# Mutations in an antibody Fv against a *Streptomyces* ArsR/SmtB family transcription factor

## Starting design and its interface

The target was a metalloregulator of the ArsR/SmtB family from *Streptomyces*, possibly one domain of it. Proteins of this family typically repress transcription until they sense a metal ion. The binder was an antibody Fv with a heavy chain (HC) and a light chain (LC). Every structure and every binding call below was predicted by computation, not measured, and whether any design really binds is unknown.

Target sequence: MATFFRALADPTRLKLLEFILGGERTTAECVTHAQISQPRVSVHLSCLTDCGYVTARRDGRRLLYSVGDPRVADLVLLARALAADNATLTCCPRIDPASPQGDDSR

Starting binder sequence: VH: QVQLVQSGAEVKKPGSSVKVSCKASGGTLEYYVVSWVRQAPGQGLEWMGGITLTNGKTNYAQKFQGRVTITADESSAYMELSSLRSEDTAVYYCATALWIHGRPYMFYWGQGTLVTVSS VL: DIQMTQSPSTLSASVGDRVTITCRASQNIDDDVAWYQQKPGKAPNLLIYKADTLQTGVPSRFSGSGSGTEFTLTISSLQPDDLATYYCQQVYAGYTFGQGTKVEVK

Computed backbone of the complex, before any changes:
Amino acid sequence: MATFFRALADPTRLKLLEFILGGERTTAECVTHAQISQPRVSVHLSCLTDCGYVTARRDGRRLLYSVGDPRVADLVLLARALAADNATLTCCPRIDPASPQGDDSR
Amino acid sequence: QVQLVQSGAEVKKPGSSVKVSCKASGGTLEYYVVSWVRQAPGQGLEWMGGITLTNGKTNYAQKFQGRVTITADESSAYMELSSLRSEDTAVYYCATALWIHGRPYMFYWGQGTLVTVSS
Amino acid sequence: DIQMTQSPSTLSASVGDRVTITCRASQNIDDDVAWYQQKPGKAPNLLIYKADTLQTGVPSRFSGSGSGTEFTLTISSLQPDDLATYYCQQVYAGYTFGQGTKVEVK
């Protein structure tokens, strides 16, 4: 279970998962959305696939990514609601040494 | 779970328009396709159209092309049907679809809105 | 447009009976089929997606099968709570519903 949740702790990987929740996406679309290199996007997509957050199918020469289980959408939406409700709390500093307070959102 | 709450019943005259709203509670519509489905009394379900919220793209059933307009924001969707006729009397549902294996399945439905068209 | 033809239009069965509803597509739609239950006076409720996958919270007496053009919803042991109209739907290209099957419990 911890590894499953750790897959969502990367901001880029979470951004890609949310993008894929909104529709079926090619690798190229994911690259454009994440604005990082294709090799880095491919690593993130492989991680999401290996953890069961997304599935891939082949369409000719390209891969198309989508969510395979609707509970992934439920998980992400619930987490967003909880995070929004608690946005004023100081998050644990030990999780991110570079983020001392977690209260700098405006 | 997303919960969808629709606007109340309406009585309309032929030739007028109706706008039905659908509001998400307990979540956002951001990742969804919001579809509108109607059901005339004693009849089956009929898909009217939908909007994909990530890009604002609409898709309409051919039967309603030119009479239906679907719009949305992050928490609400709207369906407007113009040039109403008596045969447009129906219950109008909003439903949210998730993209599962690249196809949009309708997981969450509103309670329905009765629209009655009579002189 | 892809047509979905449902049979039977109405059926009546006793509690405990095995009930089978068939849906046929006018073309190959892979397994891109959903099944809905609509109780009198209520909104439809998703039972099955992707031809054979039960939605969360749906009783295990419901099952779906089929691929290509022929699809089946089965209730292994009919219960009084299963009094409803059942609809198939294709999501391959557009969102065409079958005409519905009204299930009456004796």
């Amino acid at each position: 279970m911890a590894t499953f949740f750790r897959a969502l702790a990367d901001p880029t990987r979470l951004k890609l998962l949310e993008f894929i929740l909104g529709g079926e996406r090619t690798t190229a679309e994911c690259v454009t959305h994440a604005q990082i290199s294709q090799p880095r996007v491919s690593v993130h997509l492989s991680c999401l696939t290996d953890c069961g957050y997304v599935t891939a199918r082949r369409d000719g020469r390209r891969l198309l990514y989508s969510v395979g289980d609707p509970r992934v959408a439920d998980l992400v939406l619930l987490a967003r609601a909880l995070a929004a409700d608690n946005a004023t709390l100081t998050c644990c500093p030990r999780i991110d040494p570079a983020s001392p307070q977690g209260d700098d959102s405006r | 779970q997303v919960q969808l709450v629709q606007s109340g019943a309406e009585v309309k005259k032929p030739g007028s328009s109706v706008k039905v709203s659908c509001k998400a509670s307990g979540g956002t519509l951001e990742y969804y396709v919001v579809s509108w489905v109607r059901q005339a009394p004693g009849q089956g379900l009929e898909w009217m159209g939908g909007i994909t919220l990530t890009n604002g793209k609409t898709n309409y059933a051919q039967k309603f092309q030119g009479r239906v307009t679907i719009t949305a924001d992050e928490s609400s969707a709207y369906m407007e049907l113009s040039s109403l006729r008596s045969e447009d009397t129906a219950v109008y549902y909003c439903a949210t679809a998730l993209w599962i294996h690249g196809r949009p399945y309708m997981f969450y439905w509103g309670q329905g809105t009765l629209v009655t068209v009579s002189s | 447009d892809i047509q979905m033809t449902q049979s039977p239009s109405t059926l009546s069965a006793s509690v405990g009976d095995r009930v089978t509803i068939t849906c046929r597509a006018s073309q190959n739609i892979d397994d891109d089929v959903a099944w809905y239950q609509q109780k009198p006076g209520k909104a439809p409720n998703l039972l099955i997606y992707k031809a054979d996958t039960l939605q969360t919270g749906v009783p295990s007496r419901f099952s779906g099968s089929g691929s290509g053009t022929e699809f089946t919803l089965t209730i292994s042991s009919l219960q009084p709570d299963d009094l409803a109209t059942y609809y198939c739907q294709q999501v391959y290209a557009g969102y065409t519903f079958g005409q519905g099957t009204k299930v009456e419990v004796k």

Residues are numbered sequentially along each chain, not by an antibody scheme. HC and LC mark binder residues; residues without a prefix belong to the target.

The starting design sat mainly on its heavy chain. In CDR-H1, HC Glu30 formed a salt bridge with Arg80, while HC Tyr31 hydrogen-bonded to Glu18 and Arg80 and lay against Leu21 and Leu77. In CDR-H2, HC Thr54 met Gly22. CDR-H3 ran along the strand residues Ser66 and Val67 and reached Pro70, where HC Leu98, HC Ile100 and HC Phe107 gathered. LC Tyr49 touched Pro70 from the light chain.

## Mutations tested in sequence

### LC glutamine 55 to phenylalanine

Computationally, the binder carrying LC glutamine 55 to phenylalanine bound far less favorably than the starting design, so the mutation was dropped. LC Gln55, in CDR-L2, had only grazed Pro70. The phenylalanine could not be placed with confidence. Its bulk and lost polarity may have suited this edge poorly, although an aromatic ring beside proline is not unfavorable in itself.

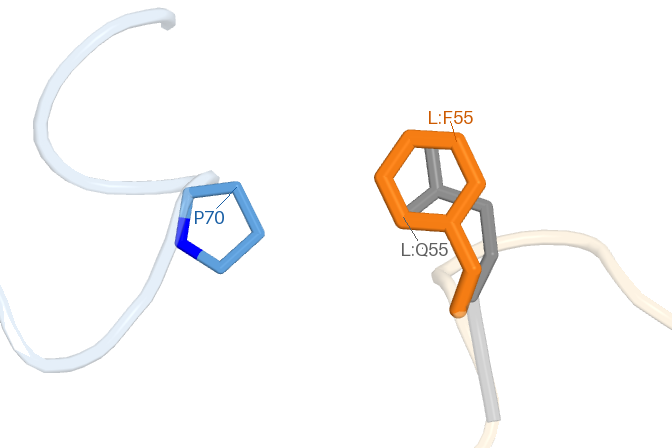
Close-up of LC glutamine 55 to phenylalanine near Pro70, with the old side chain in gray, the new one in orange and the target residue in blue. Each close-up shows one of several predicted models, with close polar atoms joined by dashes; the description keeps to bonds found in a majority of the models.

### HC histidine 101 to asparagine

One would expect the HC histidine 101 to asparagine variant, compared with the best design so far, to bind the target more weakly; histidine was retained. HC His101, in CDR-H3, lay against Thr55 and Gly68, its side chain hydrogen-bonded to the backbone of Gly68, and its backbone paired with that of Val67. No reliable placement emerged for the asparagine. A likely reason is that this smaller side chain fills less of the space beside Thr55 and Gly68.

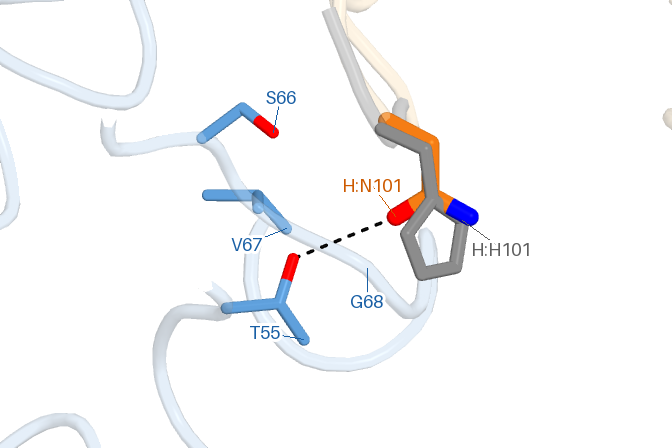
Close-up of HC histidine 101 to asparagine, with Thr55, Ser66, Val67 and Gly68 of the target.

### HC asparagine 55 to aspartate

Binding was evaluated computationally for HC asparagine 55 to aspartate, which neither helped nor hurt binding appreciably. The mutation was not carried forward. Neither side chain at this CDR-H2 position held a steady contact with the target, which fits the flat result. The one gain was elsewhere, where HC Tyr31 also came to rest on Val76.

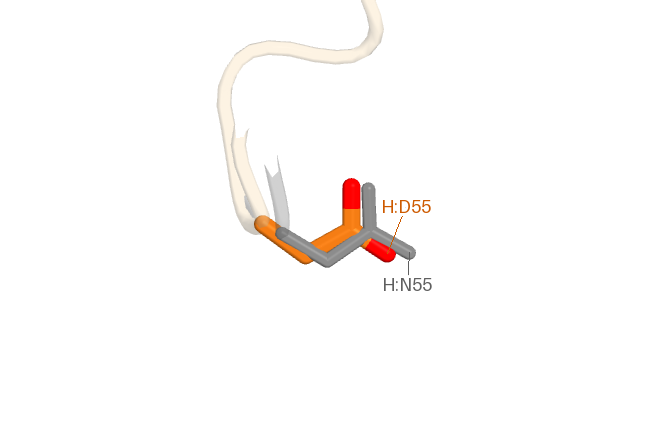
Close-up of HC asparagine 55 to aspartate, with no target residue close enough to be drawn.

### HC glycine 102 to glutamate

Computationally, the binder carrying HC glycine 102 to glutamate bound much less favorably than the best design so far, and glycine stayed. HC Gly102, in CDR-H3, used its backbone to hydrogen-bond to Ser66. The glutamate variant gave no dependable pose. Glycine has no side chain, so a long, charged one probably crowded a place where the loop runs close to the target.

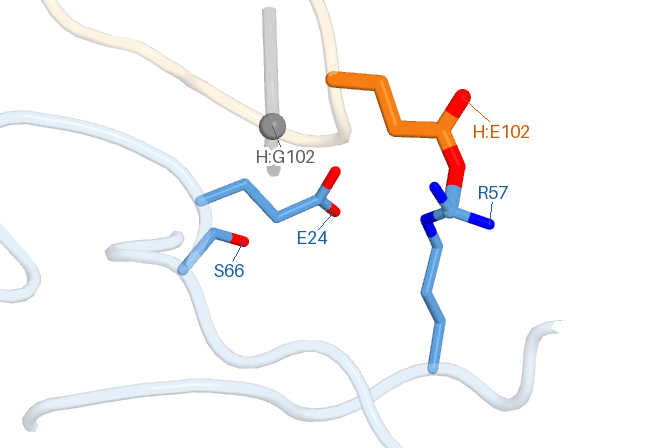
Close-up of HC glycine 102 to glutamate, with Glu24, Arg57 and Ser66 of the target.

### HC methionine 106 to isoleucine

One would expect the HC methionine 106 to isoleucine variant, compared with the best design so far, to bind the target more tightly. The mutation was kept, and later variants were built on it. Neither methionine nor isoleucine at this CDR-H3 position touched the target steadily, and no other contact changed. The interface therefore does not explain the predicted gain.

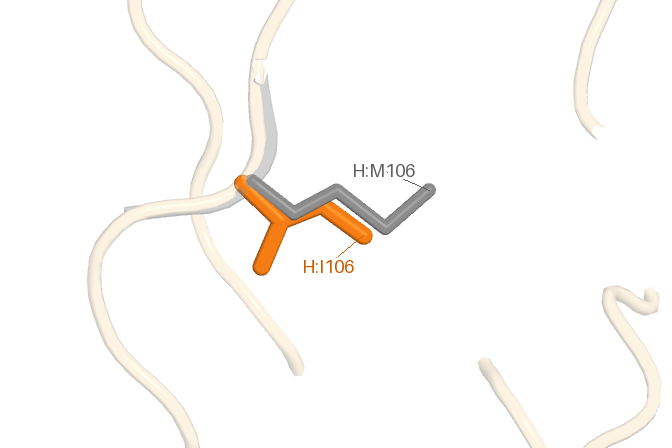
Close-up of HC methionine 106 to isoleucine, with no target residue close enough to be drawn.

### HC threonine 52 to lysine, HC isoleucine 100 to lysine and HC tyrosine 108 to phenylalanine

Binding was evaluated computationally for HC threonine 52 to lysine, HC isoleucine 100 to lysine and HC tyrosine 108 to phenylalanine together, which hurt binding badly. None was kept. HC Thr52 had grazed Gly22, HC Ile100 had lain against Gly68 and Pro70, and HC Tyr108 had hydrogen-bonded to Asp74. None of the new side chains was placed confidently. Lysine in a nonpolar contact and a lost hydroxyl are both plausible liabilities, but the set cannot apportion blame.

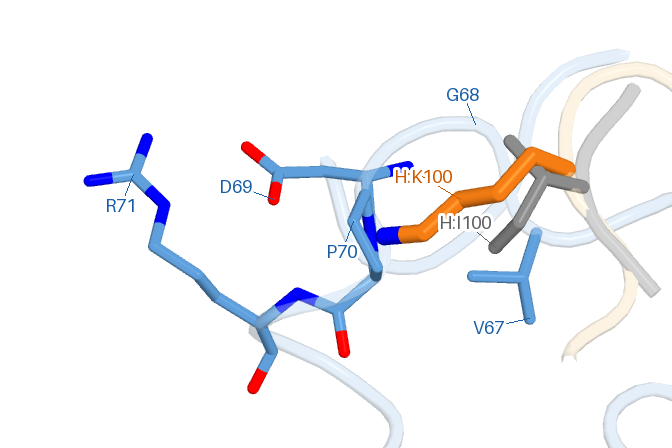
Close-up of HC isoleucine 100 to lysine, the variant laid onto the earlier design's pose, with Val67, Gly68, Asp69, Pro70 and Arg71 of the target.

### HC glutamate 30 to glutamine, HC tyrosine 31 to aspartate and LC tyrosine 49 to phenylalanine

Computationally, the binder carrying HC glutamate 30 to glutamine, HC tyrosine 31 to aspartate and LC tyrosine 49 to phenylalanine bound far less favorably than the best design so far, and all three were set aside. The originals supplied the salt bridge to Arg80, the broad tyrosine contact around Glu18, Leu21, Leu77 and Arg80, and a light-chain contact with Pro70. The replacements had no trustworthy placement, and the mutations were not separated here.

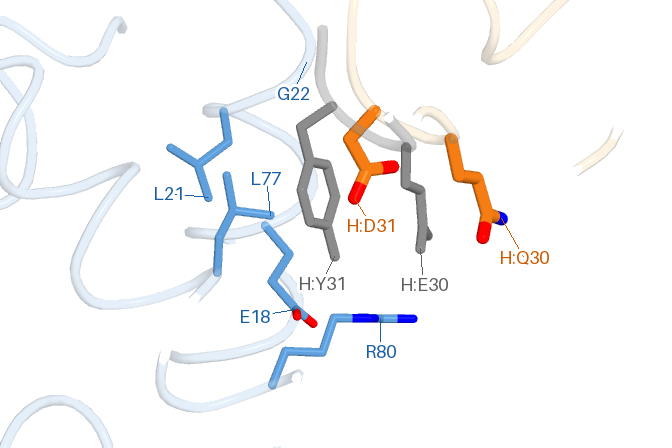
Close-up of HC tyrosine 31 to aspartate and HC glutamate 30 to glutamine, the variant laid onto the earlier design's pose, with Glu18, Leu21, Gly22, Leu77 and Arg80 of the target.

### HC threonine 54 to serine and HC leucine 98 to glutamine

One would expect the variant with HC threonine 54 to serine and HC leucine 98 to glutamine, compared with the best design so far, to bind the target more tightly. Both mutations were carried forward. HC Ser54 kept threonine's contacts with Gly22, including the hydrogen bond to its backbone, and added one to Arg25. HC Gln98 stayed on Pro70 but left Ala73. Hydrogen bonds from HC His101 to Gly68 and from HC Gly102 to Ser66 disappeared, so the contacts were mixed and the gain belongs to the pair.

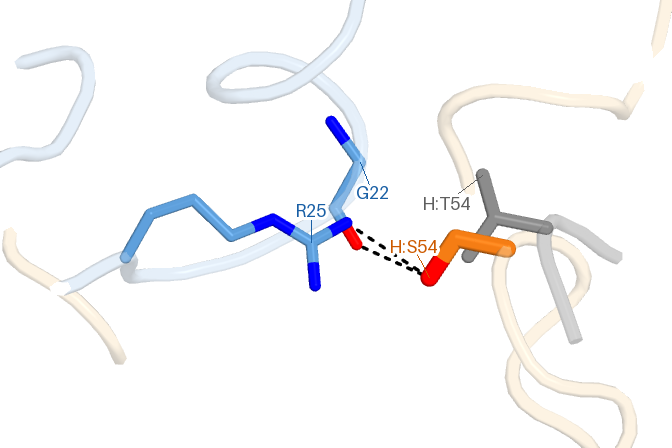
Close-up of HC threonine 54 to serine, with Gly22 and Arg25 of the target.

### HC tyrosine 31 to aspartate

Binding was evaluated computationally for HC tyrosine 31 to aspartate alone, which hurt binding severely. Tyrosine remained. It had hydrogen-bonded to Glu18 and Arg80 and rested on Glu18, Leu21, Val76 and Leu77; the aspartate had no confident position. The likely problem is that a small acid cannot replace the aromatic surface and brings negative charge close to Glu18.

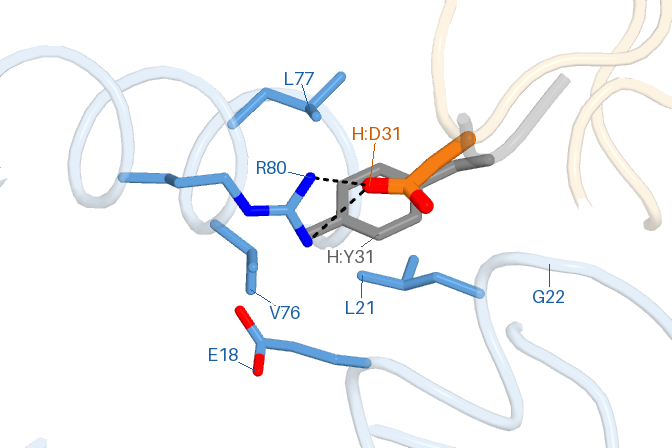
Close-up of HC tyrosine 31 to aspartate, with Glu18, Leu21, Gly22, Val76, Leu77 and Arg80 of the target.

### HC glutamate 30 to asparagine

Computationally, the binder carrying HC glutamate 30 to asparagine bound less favorably than the best design so far, and the mutation was not kept. HC Glu30 had paired with Arg80 while sitting near the like-charged Glu18. Asparagine made no steady contact. It eased the repulsion but also gave up the salt bridge, and the loss of that attraction probably mattered more in this background.

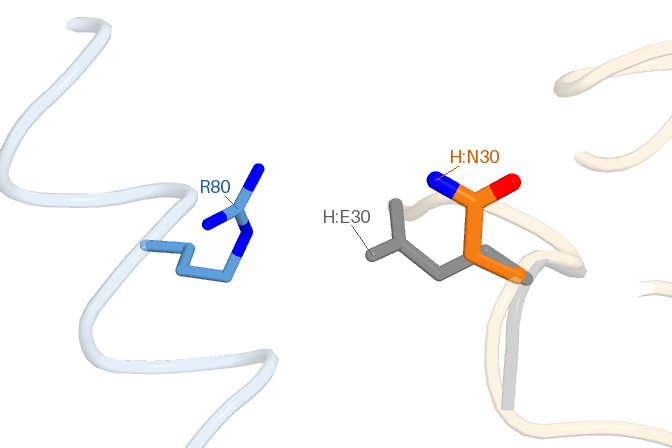
Close-up of HC glutamate 30 to asparagine, with Arg80 of the target.

### LC alanine 93 to serine

One would expect the LC alanine 93 to serine variant, compared with the best design so far, to bind the target about as tightly. Alanine was left in place. This CDR-L3 position had no steady contact with the target before or after the mutation, so a small added hydroxyl had nothing evident to engage.

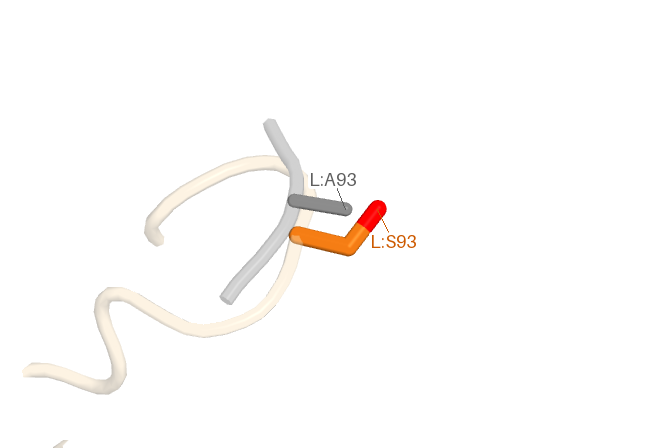
Close-up of LC alanine 93 to serine, with no target residue close enough to be drawn.

### HC phenylalanine 107 to leucine, LC glutamine 55 to phenylalanine and LC alanine 93 to serine

Binding was evaluated computationally for HC phenylalanine 107 to leucine, LC glutamine 55 to phenylalanine and LC alanine 93 to serine together, which neither helped nor hurt binding appreciably. The set was not adopted. HC Leu107 still lay against Pro70, now joined by LC Phe55, while LC Ser93 stayed clear of the target. Against that, HC Gln98 left Pro70, and HC Trp99 exchanged its Gly22 contacts for Glu24. Gains and losses may have offset each other.

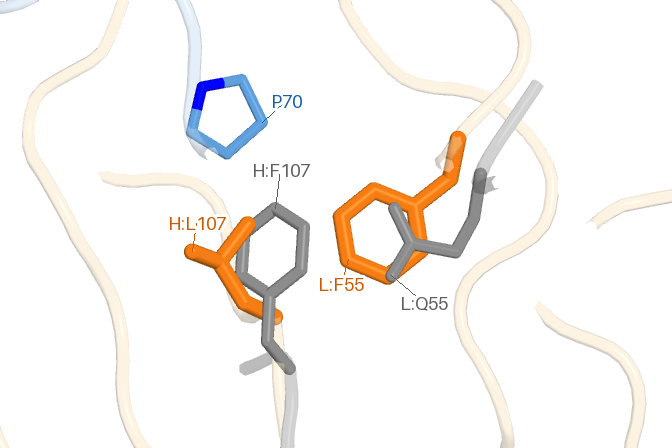
Close-up of HC phenylalanine 107 to leucine and LC glutamine 55 to phenylalanine, with Pro70 of the target.

### HC tyrosine 31 to aspartate, HC tyrosine 32 to leucine and HC isoleucine 100 to valine

Computationally, the binder carrying HC tyrosine 31 to aspartate, HC tyrosine 32 to leucine and HC isoleucine 100 to valine bound far less favorably than the best design so far, and none was retained. No new side chain was placed reliably. The aspartate had been similarly damaging alone, so it may account for much of the loss. The effects of leucine near Leu77 and valine near Pro70 remain unresolved.

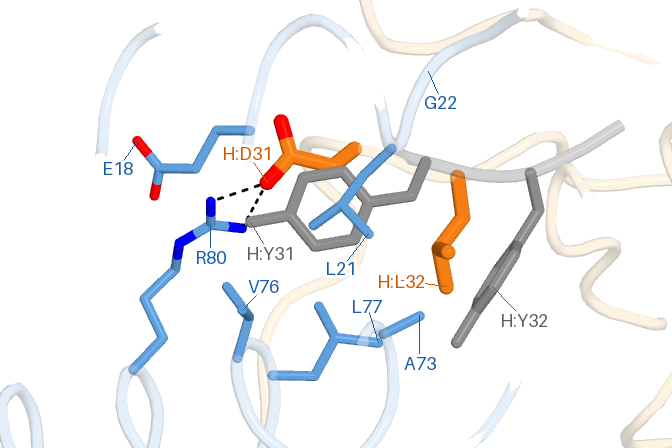
Close-up of HC tyrosine 31 to aspartate and HC tyrosine 32 to leucine, with Glu18, Leu21, Gly22, Ala73, Val76, Leu77 and Arg80 of the target.

### HC leucine 53 to proline

One would expect the HC leucine 53 to proline variant, compared with the best design so far, to bind the target more weakly; leucine was kept. Neither residue touched the target steadily at this CDR-H2 position. The changes lay nearby: HC Glu30 lost its salt bridge with Arg80, and HC Ser54 lost its hydrogen bond to the backbone of Gly22. Those losses probably outweighed a new hydrogen bond from HC Gln98 to the backbone of Pro70.

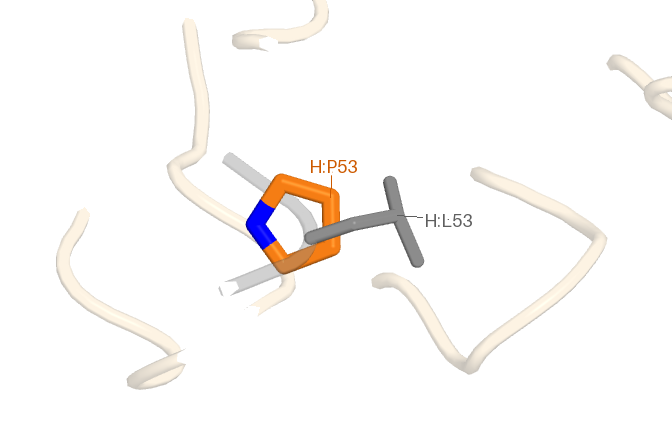
Close-up of HC leucine 53 to proline, with no target residue close enough to be drawn.

### HC glutamate 30 to asparagine, HC leucine 53 to proline and HC asparagine 55 to aspartate

Binding was evaluated computationally for HC glutamate 30 to asparagine, HC leucine 53 to proline and HC asparagine 55 to aspartate together, which helped binding. All three were carried forward, although the first two had each looked harmful alone. HC Asp55 now formed a salt bridge with Arg25, and HC Lys57 formed one with Glu29. These may have compensated for the lost pairing with Arg80 and the lost contacts with Gly22, but the benefit belongs to the combination.

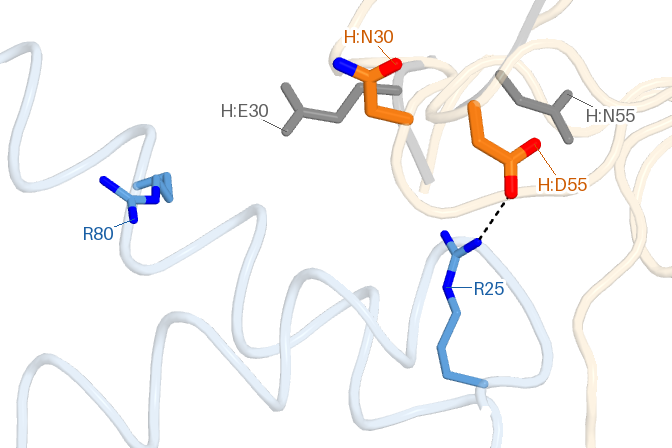
Close-up of HC glutamate 30 to asparagine and HC asparagine 55 to aspartate, with Arg25 and Arg80 of the target.

### HC tyrosine 31 to phenylalanine, HC isoleucine 100 to threonine and HC tyrosine 108 to leucine

Computationally, the binder carrying HC tyrosine 31 to phenylalanine, HC isoleucine 100 to threonine and HC tyrosine 108 to leucine bound far less favorably than the best design so far, and the set was rejected. HC Phe31 kept the aromatic contacts but lost the hydrogen bond to Glu18. HC Thr100 only brushed Val67 and Gly68, where isoleucine had rested on Val67, Asp69 and Pro70. HC Leu108 made no steady contact. The individual contributions cannot be separated.

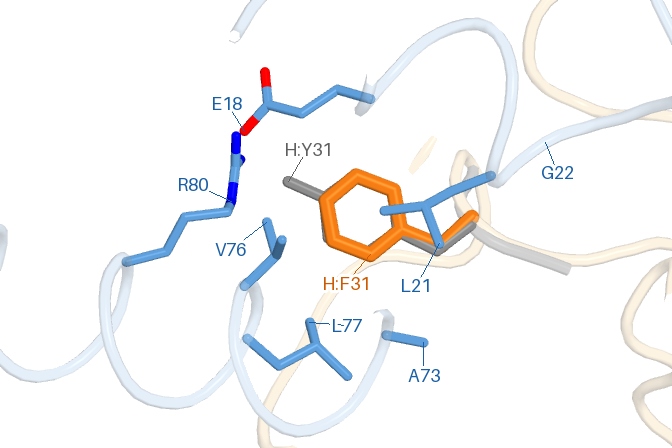
Close-up of HC tyrosine 31 to phenylalanine, with Glu18, Leu21, Gly22, Ala73, Val76, Leu77 and Arg80 of the target.

### HC isoleucine 100 to aspartate

One would expect the HC isoleucine 100 to aspartate variant, compared with the best design so far, to bind the target much more weakly. Isoleucine stayed. The aspartate still touched Pro70 but lost Val67 and Asp69, and the backbone pairing between HC Trp99 and Val67 also vanished. A charged side chain is probably a poor substitute for a nonpolar one against valine and proline.

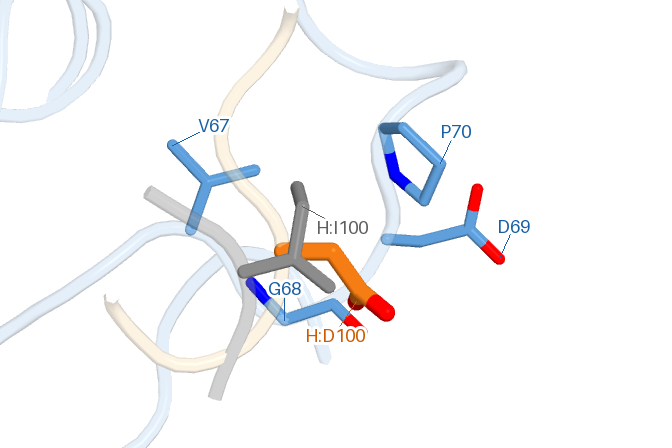
Close-up of HC isoleucine 100 to aspartate, with Val67, Gly68, Asp69 and Pro70 of the target.

### HC phenylalanine 107 to leucine

Binding was evaluated computationally for HC phenylalanine 107 to leucine alone, which helped binding, and the mutation was kept. Leucine preserved the nonpolar contact with Pro70. Around it, HC Gln98 moved from Pro70 to Val67 and hydrogen-bonded to the backbone of Leu21, while HC Tyr108 hydrogen-bonded to Asp74. The smaller side chain may have made room for these changes.

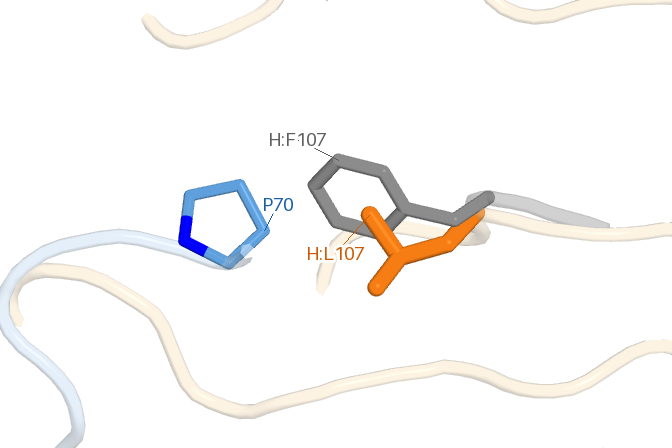
Close-up of HC phenylalanine 107 to leucine, with Pro70 of the target.

## Final design

The last variant was the best overall, and its predicted binding was far stronger than that of the starting design. It carried seven heavy-chain mutations: glutamate 30 to asparagine, leucine 53 to proline, threonine 54 to serine, asparagine 55 to aspartate, leucine 98 to glutamine, methionine 106 to isoleucine and phenylalanine 107 to leucine. The light chain was unchanged.

Final binder sequence: VH: QVQLVQSGAEVKKPGSSVKVSCKASGGTLNYYVVSWVRQAPGQGLEWMGGITPSDGKTNYAQKFQGRVTITADESSAYMELSSLRSEDTAVYYCATAQWIHGRPYILYWGQGTLVTVSS VL: DIQMTQSPSTLSASVGDRVTITCRASQNIDDDVAWYQQKPGKAPNLLIYKADTLQTGVPSRFSGSGSGTEFTLTISSLQPDDLATYYCQQVYAGYTFGQGTKVEVK

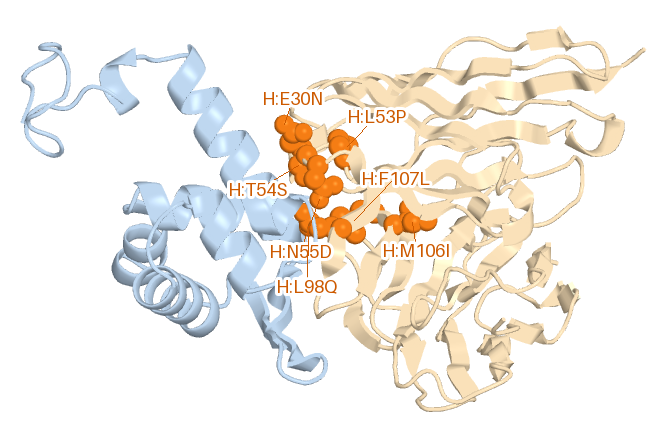
The whole final complex, with the target in pale blue, the binder in pale orange and the side chains that differ from the start as orange spheres.

## What this target wants from a binder

The predictions favor a large aromatic side chain at HC 31, where tyrosine covers Leu21, Val76 and Leu77 and hydrogen-bonds to Glu18 and Arg80. Aspartate there was strongly disfavored, while phenylalanine was never tested alone.

At HC 100, they favor a nonpolar side chain against Pro70. Aspartate was harmful by itself; lysine, threonine and valine appeared only in losing combinations. Nearby, histidine at HC 101 and glycine at HC 102 suit the close approach to Ser66, Val67 and Gly68, and a bulky charge at 102 should be avoided. At HC 107, leucine was preferred to phenylalanine beside Pro70.

Facing Arg25, an acid at HC 55 was useful only together with the changes at 30 and 53, so these three are best treated as a unit. Serine at 54 and glutamine at 98 also won only as a pair. At LC 55, phenylalanine was harmful alone but tolerated in one later combination, which makes it a risk rather than a rule. Finally, the gain at HC 106 came without any target contact, a reminder that contacts alone do not explain every prediction.